Target, a WYL domain-containing protein from Clostridia: MKVIAENVEMVAWFDHAGTPRPVRFRHRGTVVRVENIQEIRDERLAGQRIKLYRCQSIINEELKVYELKYELDSCKWYLWKG

Starting nanobody binder, numbered sequentially rather than by an antibody scheme: QVQLQESGGGLVQPGGSLRLSCAASGGTSDYVQDSWVRQAPGEGREWVSSINTRSGRTFYADSVKGRFTIARDNVKNTLYLLMDSLKSDDTAVYYCAKTGGYFSSSKITHWGQGTQVTVSS

Predicted structure:
Amino acid sequence: MKVIAENVEMVAWFDHAGTPRPVRFRHRGTVVRVENIQEIRDERLAGQRIKLYRCQSIINEELKVYELKYELDSCKWYLWKG
Amino acid sequence: QVQLQESGGGLVQPGGSLRLSCAASGGTSDYVQDSWVRQAPGEGREWVSSINTRSGRTFYADSVKGRFTIARDNVKNTLYLLMDSLKSDDTAVYYCAKTGGYFSSSKITHWGQGTQVTVSS
């Protein structure tokens, strides 16, 4: 995967414990639905607590794999790798 | 160009087991993962399971975790899906897929022809 590191608008679901799940985001004017989350990793990057989501979606008949990043302190979402 | 052919589908009772196979012919390089995706009549495609071609890591949809196992035989160039504890909700056409791409990639996905799995009493 290539590093993209693009800040994105995100619709996320937070459960009662405050744990986020990405639902859909906008990329270059197009809405991408997060169809499948294959893996979630909790990490620290440059001192920030982050969640990394390995995701998969079918986009125009193509099965695409990508990674989303959520920064817990800033509450910002990124299309991180893909 | 790779060609994919699924087999091993059939009619089975609830609680039963099946093993699906996906034989690939042609080159095996440049794929990032192999996947099983299913489609029930009148519904969209539902991802079932994937295996990363480099690391061998496996991923499963929540609906099949603990019941299905994805495996790959690199010598025979064959992808398997071992299905246990089958339920009526598992009834679908099952497709294998090989994808060459991540989000940024222009590589295409190769799809198989599908094999029918029917779970009914």

All structures were computed models, and the binding outcomes were predicted from them rather than measured.

## Round 1: position 105

Binder serine 105, in CDR3, was changed to threonine. Its backbone had hydrogen-bonded to target Lys64. With this substitution, predicted affinity fell sharply, and the starting design remained the incumbent. The variant could not be placed reliably on the target; a branched side chain may have disfavored the backbone shape needed for that bond.

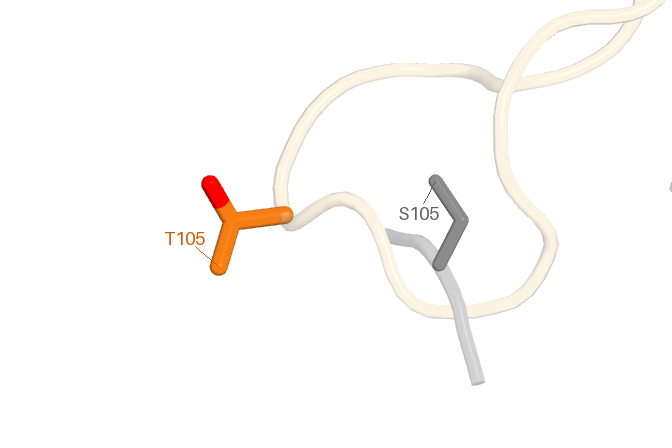
Serine 105 (gray) to threonine (orange), overlaid on the earlier pose, with no target residue (blue in other close-ups) near enough to draw. Each close-up shows one of several predicted models, with close polar atoms joined by dashes; only those that persist from model to model count as bonds in the text.

## Round 2: position 59

Binder phenylalanine 59, in CDR2, was changed to valine. Its ring had rested against target Gln38, Glu39 and Arg54. Predicted affinity was lower than the incumbent's. No dependable pose emerged, and valine was probably too short to cover those long polar side chains.

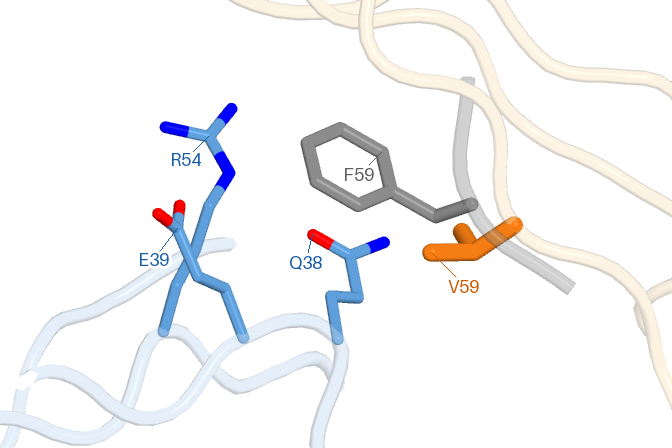
Phenylalanine 59 to valine, with target Gln38, Glu39 and Arg54.

## Round 3: positions 102 and 103

In CDR3, tyrosine 102 was changed to lysine and phenylalanine 103 to arginine. The tyrosine had contacted target Gly82, and the phenylalanine target His27 and Leu79. Judged against the incumbent, the modeled hold was far looser. The binding geometry was uncertain. Flexible cations plausibly replaced the rings poorly on this partly nonpolar surface, although neither substitution was tested alone.

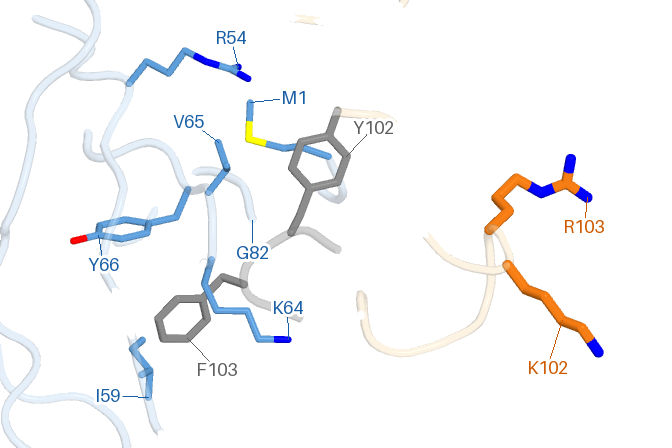
Tyrosine 102 to lysine and phenylalanine 103 to arginine, overlaid on the earlier pose, with target residues including Ile59, Lys64, Tyr66 and Gly82.

## Round 4: position 102

Binder tyrosine 102, which lay against target Gly82, was changed to phenylalanine. The variant was expected to bind more weakly than the incumbent. It had no well-defined pose. Only the hydroxyl had been removed, suggesting a polar role that the starting contacts did not reveal.

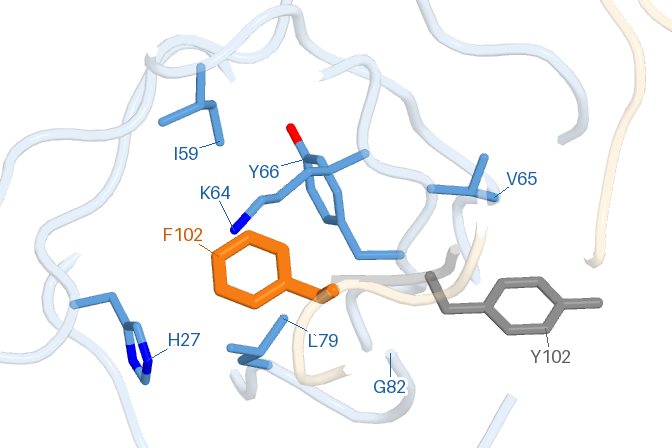
Tyrosine 102 to phenylalanine, with target residues including His27, Tyr66, Leu79 and Gly82.

## Round 5: position 33

Binder glutamine 33, in CDR1, was changed to proline. It had hydrogen-bonded to target Gln56 and leaned on Val65. The substitution greatly weakened predicted affinity. New contacts could not be assigned, but proline lacks the side-chain amide and may also have strained the backbone.

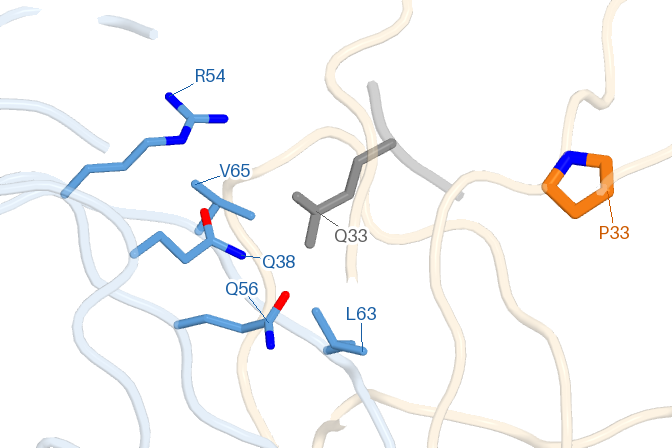
Glutamine 33 to proline, overlaid on the earlier pose, with target Gln38, Arg54, Gln56, Leu63 and Val65.

## Round 6: position 35

Binder serine 35, a CDR1 residue that only grazed target Gln56 and Leu63, was changed to tryptophan. With tryptophan in place, computed affinity fell. The model gave no trustworthy arrangement, possibly because the indole needed more room than the interface offered.

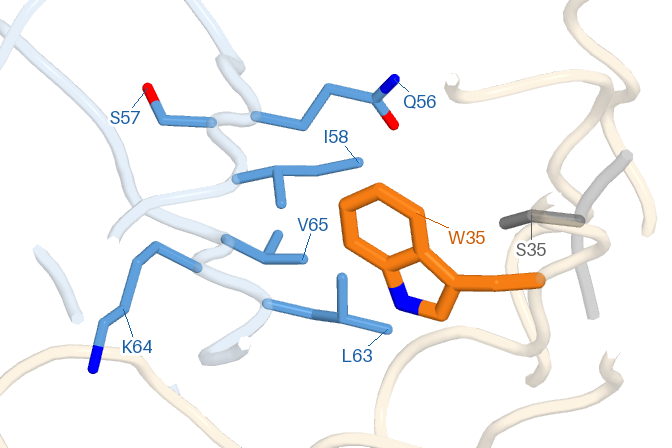
Serine 35 to tryptophan, with target residues including Gln56, Ile58 and Leu63.

## Round 7: position 59

Binder phenylalanine 59, lying across target Gln38, Glu39 and Arg54, was changed to isoleucine. Relative to the incumbent, predicted affinity was far lower. The pose was unresolved. Together with the valine result, this suggested that the site favored a broad, flat ring over a branched aliphatic group.

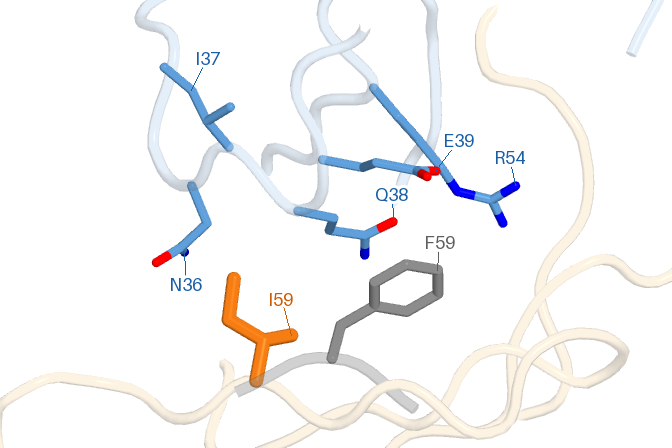
Phenylalanine 59 to isoleucine, with target residues including Gln38, Glu39 and Arg54.

## Round 8: position 104

Binder serine 104, a CDR3 residue with no persistent target contact, was changed to glutamine. Compared with the incumbent's, the variant's predicted hold was looser. No reliable complex was obtained, and the contacts did not explain the loss.

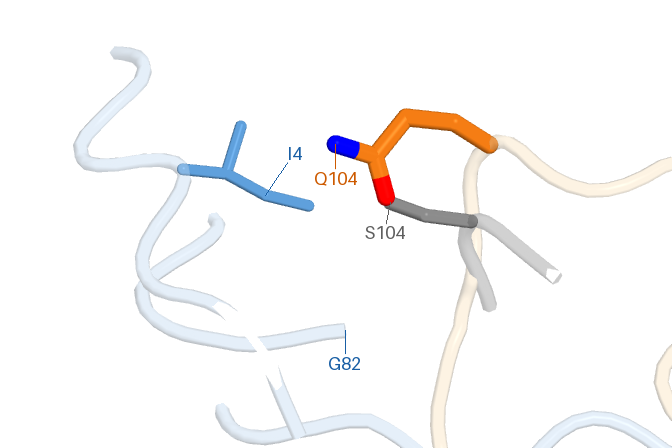
Serine 104 to glutamine, with target Ile4 and Gly82.

## Round 9: positions 35 and 103

Binder serine 35 was changed to arginine and phenylalanine 103 to tryptophan. The serine had brushed target Gln56 and Leu63, while the ring had rested on target His27 and Leu79. Much weaker binding than the incumbent's was predicted. The variant's placement was uncertain. Both side chains grew, so crowding at either site was plausible.

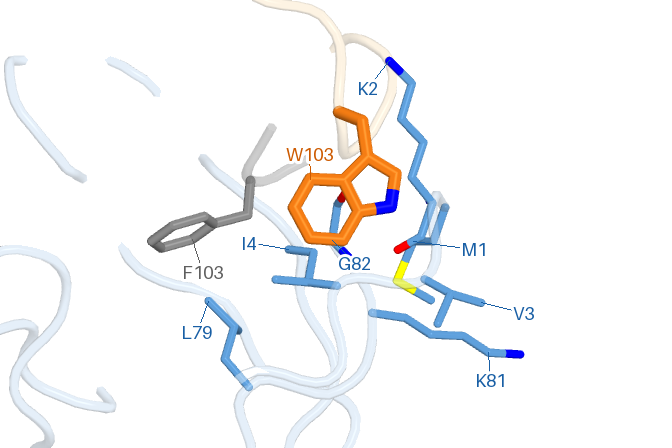
Phenylalanine 103 to tryptophan, overlaid on the earlier pose, with target residues including Ile4, Leu79 and Gly82.

## Round 10: position 99

Binder threonine 99, a CDR3 residue packed against target Leu63, was changed to serine. The substitution improved predicted affinity, and the variant became the incumbent. Ser99 kept the packing and added a hydrogen bond to the backbone of target Leu63. Removing the methyl group may have let the hydroxyl turn toward that strand.

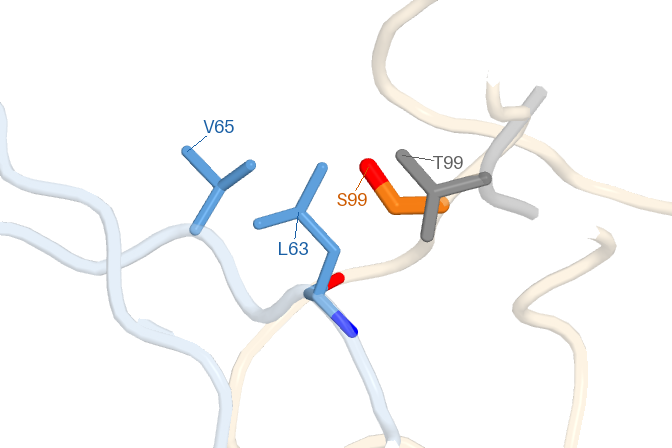
Threonine 99 to serine, with target Leu63 and Val65.

## Round 11: positions 107 and 108

In CDR3, lysine 107 was changed to arginine and isoleucine 108 to lysine. Both had made only glancing contact with target Glu62. When the pair was introduced, predicted affinity rose, and both were carried forward with Ser99.

The new residues still only skirted target Glu62, with Arg107 also near target Lys64, and binder Thr109 lost its packing against target Leu63. Extra positive charge near the glutamate may have helped, but no salt bridge appeared, and neither substitution could be credited alone.

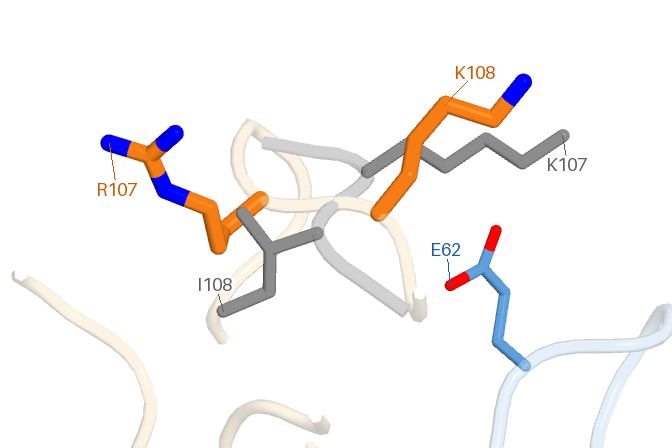
Lysine 107 to arginine and isoleucine 108 to lysine, with target Glu62.

## Round 12: position 33

Binder glutamine 33 was changed to asparagine. In the incumbent, it hydrogen-bonded to target Gln38, Arg54 and Gln56 and contacted Val65. The variant's computed affinity was far lower. Asn33 retained only target Gln56 and Val65, and binder Trp111 lost contact with target Ile58. As with proline, the likely problem was the absence of an amide with glutamine's reach.

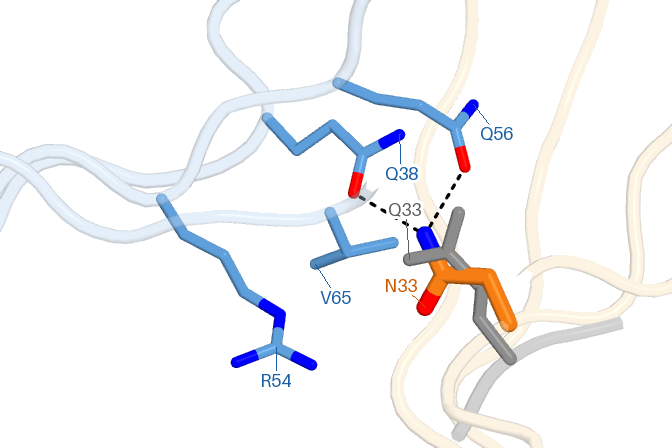
Glutamine 33 to asparagine, with target Gln38, Arg54, Gln56 and Val65.

## Round 13: positions 102 and 104

Binder tyrosine 102 was changed to threonine and serine 104 to tryptophan. In the incumbent, the tyrosine sat among target His27, Val32, Ile59, Tyr66, Leu79 and Gly82, hydrogen-bonding to His27 and pairing with the Val65 backbone. The serine's backbone bonded to target Lys64. Judged against that design, the modeled hold was looser.

Thr102 bonded to target Lys64 and Gly82, while Trp104 covered target Ile4, His27, Leu79 and Gly82. Binder Phe103 moved onto target Phe25, Ile59 and Tyr66, and binder Gly100 lost its backbone bond to target Val65. The loop apparently rearranged without recovering what it had lost.

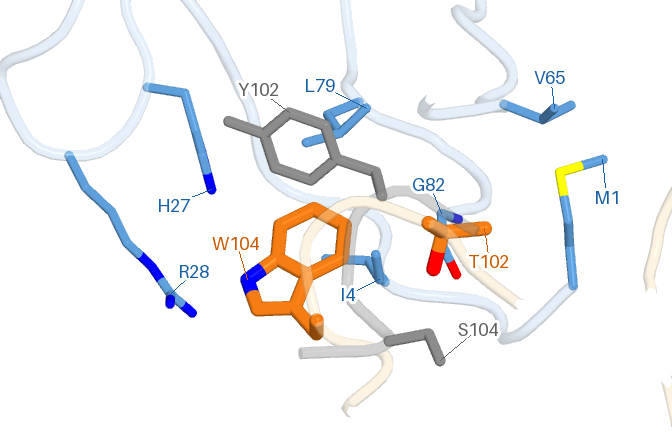
Tyrosine 102 to threonine and serine 104 to tryptophan, with target residues including Ile4, His27, Leu79 and Gly82.

## Round 14: position 108

Binder lysine 108, in marginal contact with target Glu62, was changed to arginine. The variant was expected to bind on par with the incumbent, which was retained. Arg108 lay more fully against the glutamate, but either cation seemed to serve equally well.

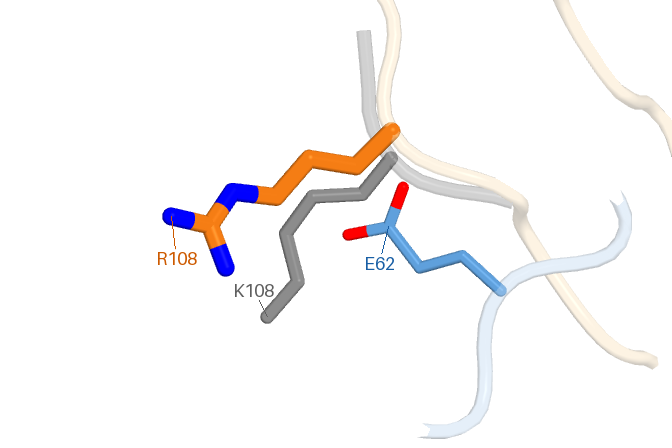
Lysine 108 to arginine, with target Glu62.

## Round 15: position 104

Binder serine 104, whose backbone bonded to target Lys64, was changed to arginine. The substitution weakened predicted affinity. Arg104 rested on target Ile4 instead, and its CDR3 neighbors gained contacts with target Met1, Ile59 and Val65. However, binder Gln33 lost its bond to target Arg54, and binder Trp47 and Ser50 lost contacts with target Gln38. These distant losses may have outweighed the local gains.

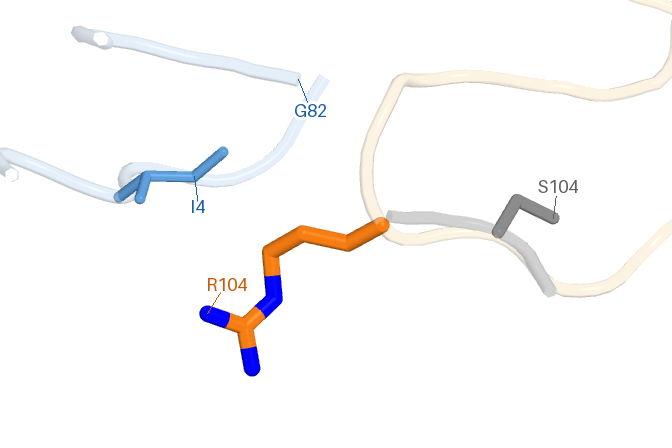
Serine 104 to arginine, with target Ile4 and Gly82.

## Round 16: position 50

Binder serine 50, a CDR2 residue hydrogen-bonded to target Gln38, was changed to isoleucine. With this substitution, predicted affinity fell steeply. No credible pose was found. Isoleucine removed the hydroxyl and probably forced nonpolar bulk against a polar patch.

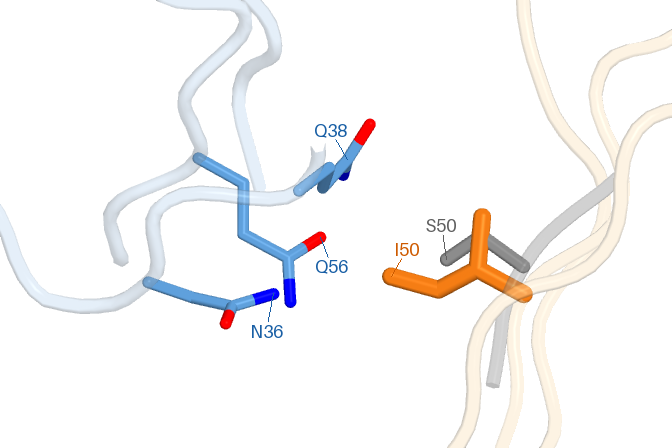
Serine 50 to isoleucine, with target Asn36, Gln38 and Gln56.

## Round 17: positions 50 and 109

Binder serine 50 was changed to glycine and threonine 109 to serine. The former had bonded to target Gln38; the latter had packed against target Glu62 and hydrogen-bonded to it and to the Leu63 backbone. Predicted affinity was lower than the incumbent's.

Gly50 made no lasting contact. Ser109 touched target Glu62 and Leu63 but kept only the Leu63 bond. Binder Phe103 traded target Leu79 and Gly82 for Arg28, and binder Trp111 left target Ile58. Lost hydrogen bonding at either substituted site could have been responsible.

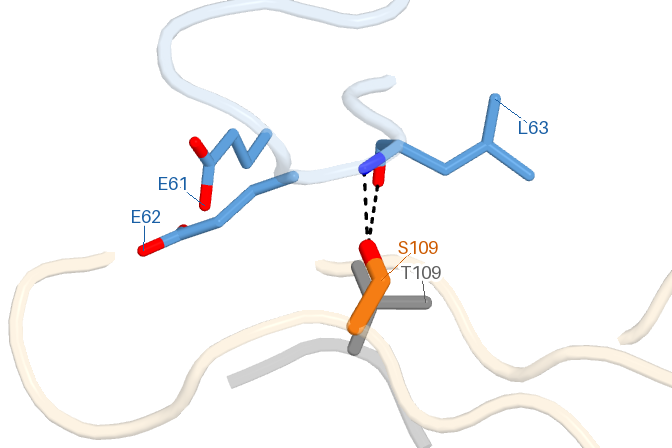
Threonine 109 to serine, with target Glu61, Glu62 and Leu63.

## Round 18: positions 103 and 107

Binder phenylalanine 103 was changed to isoleucine and arginine 107 to glutamate. The ring had contacted target Ile4, His27, Leu79 and Gly82, and the arginine had grazed target Glu62 and Lys64. Against the incumbent, the computed hold was looser.

Ile103 nevertheless settled among target His27, Ile59, Tyr66, Leu79 and their neighbors and paired with the Val65 backbone, while Glu107 stayed peripheral. Binder Gln33, Phe59 and Gly100 lost interactions with target Arg54, Glu39 and Val65, respectively. Those losses, or repulsion from target Glu62, may have explained the decline.

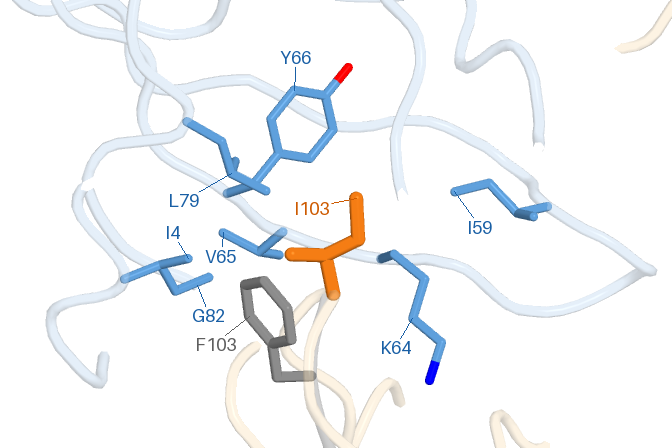
Phenylalanine 103 to isoleucine, with target residues including Ile59, Val65, Tyr66 and Leu79.

## Round 19: position 32

Binder valine 32, a CDR1 residue resting on target Val65, was changed to threonine. The variant was expected to bind more strongly than the incumbent and replaced it.

Thr32 had no consistent target contact, but the pose shifted. Binder Val37 gained packing against target Ile58, binder Trp47 reached target Glu35, and binder Ser50 bonded to target Gln56. Binder Gln33 gave up its interactions with target Arg54, Gln56 and Val65. The benefit of this similarly shaped but polar residue was therefore probably indirect.

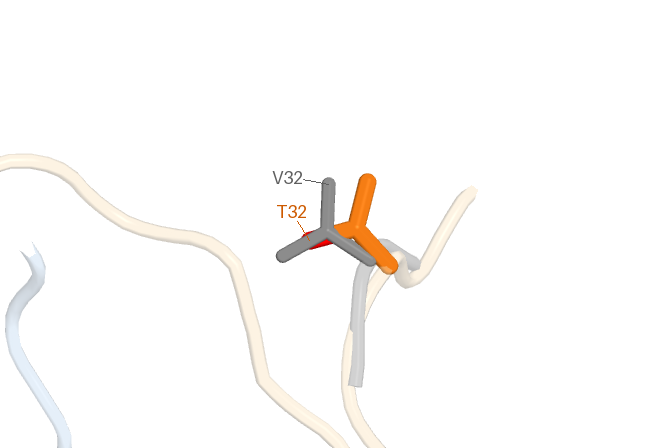
Valine 32 to threonine, with the old binder overlaid on the new pose and no target residue near enough to draw.

## What the predictions favored

The best design came from round 19 and was predicted to bind far better than the start. It carried valine 32 to threonine, threonine 99 to serine, lysine 107 to arginine and isoleucine 108 to lysine.

Final sequence: QVQLQESGGGLVQPGGSLRLSCAASGGTSDYTQDSWVRQAPGEGREWVSSINTRSGRTFYADSVKGRFTIARDNVKNTLYLLMDSLKSDDTAVYYCAKSGGYFSSSRKTHWGQGTQVTVSS

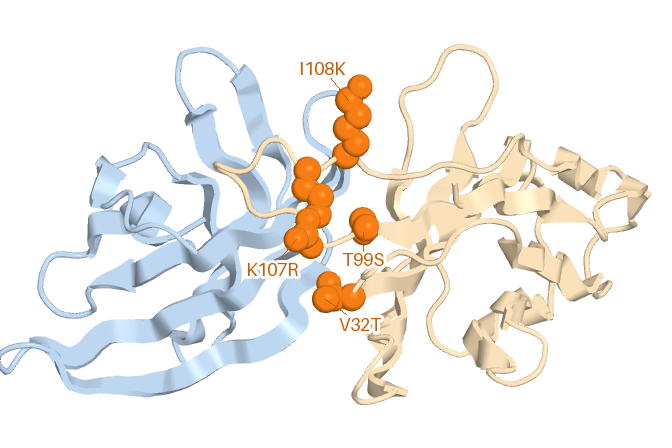
The final complex, with the target pale blue, the binder pale orange and side chains that differ from the start as orange spheres.

In the confidently modeled final interface, the binder followed the target segment from Glu61 to Tyr66. The backbones of binder Gly101 and Phe103 bonded to target Val65, and those of Ser105 and Arg107 to target Lys64. Binder Ser99, Thr109 and Trp111 gathered around target Leu63. Binder Phe103 occupied the patch formed by target His27, Ile59, Tyr66 and Leu79, with binder Tyr102 alongside. Binder Gln33, Trp47, Ser50, Arg57 and Phe59 covered the polar face around target Asn36, Gln38 and Gln56, and binder Asp62 formed a salt bridge with target Arg21.

In the binder, the predictions favored phenylalanine at 59 and 103, tyrosine at 102, a long amide at 33, and serine at 35, 50, 99, 104 and 105. They also favored threonine at 32 and 109 and cations at 107 and 108, although the evidence for 103, 107 and 109 came only from paired substitutions. They disfavored replacing the rings with aliphatic or charged groups, shortening Gln33 and enlarging the serines, even where a larger residue gained local contacts.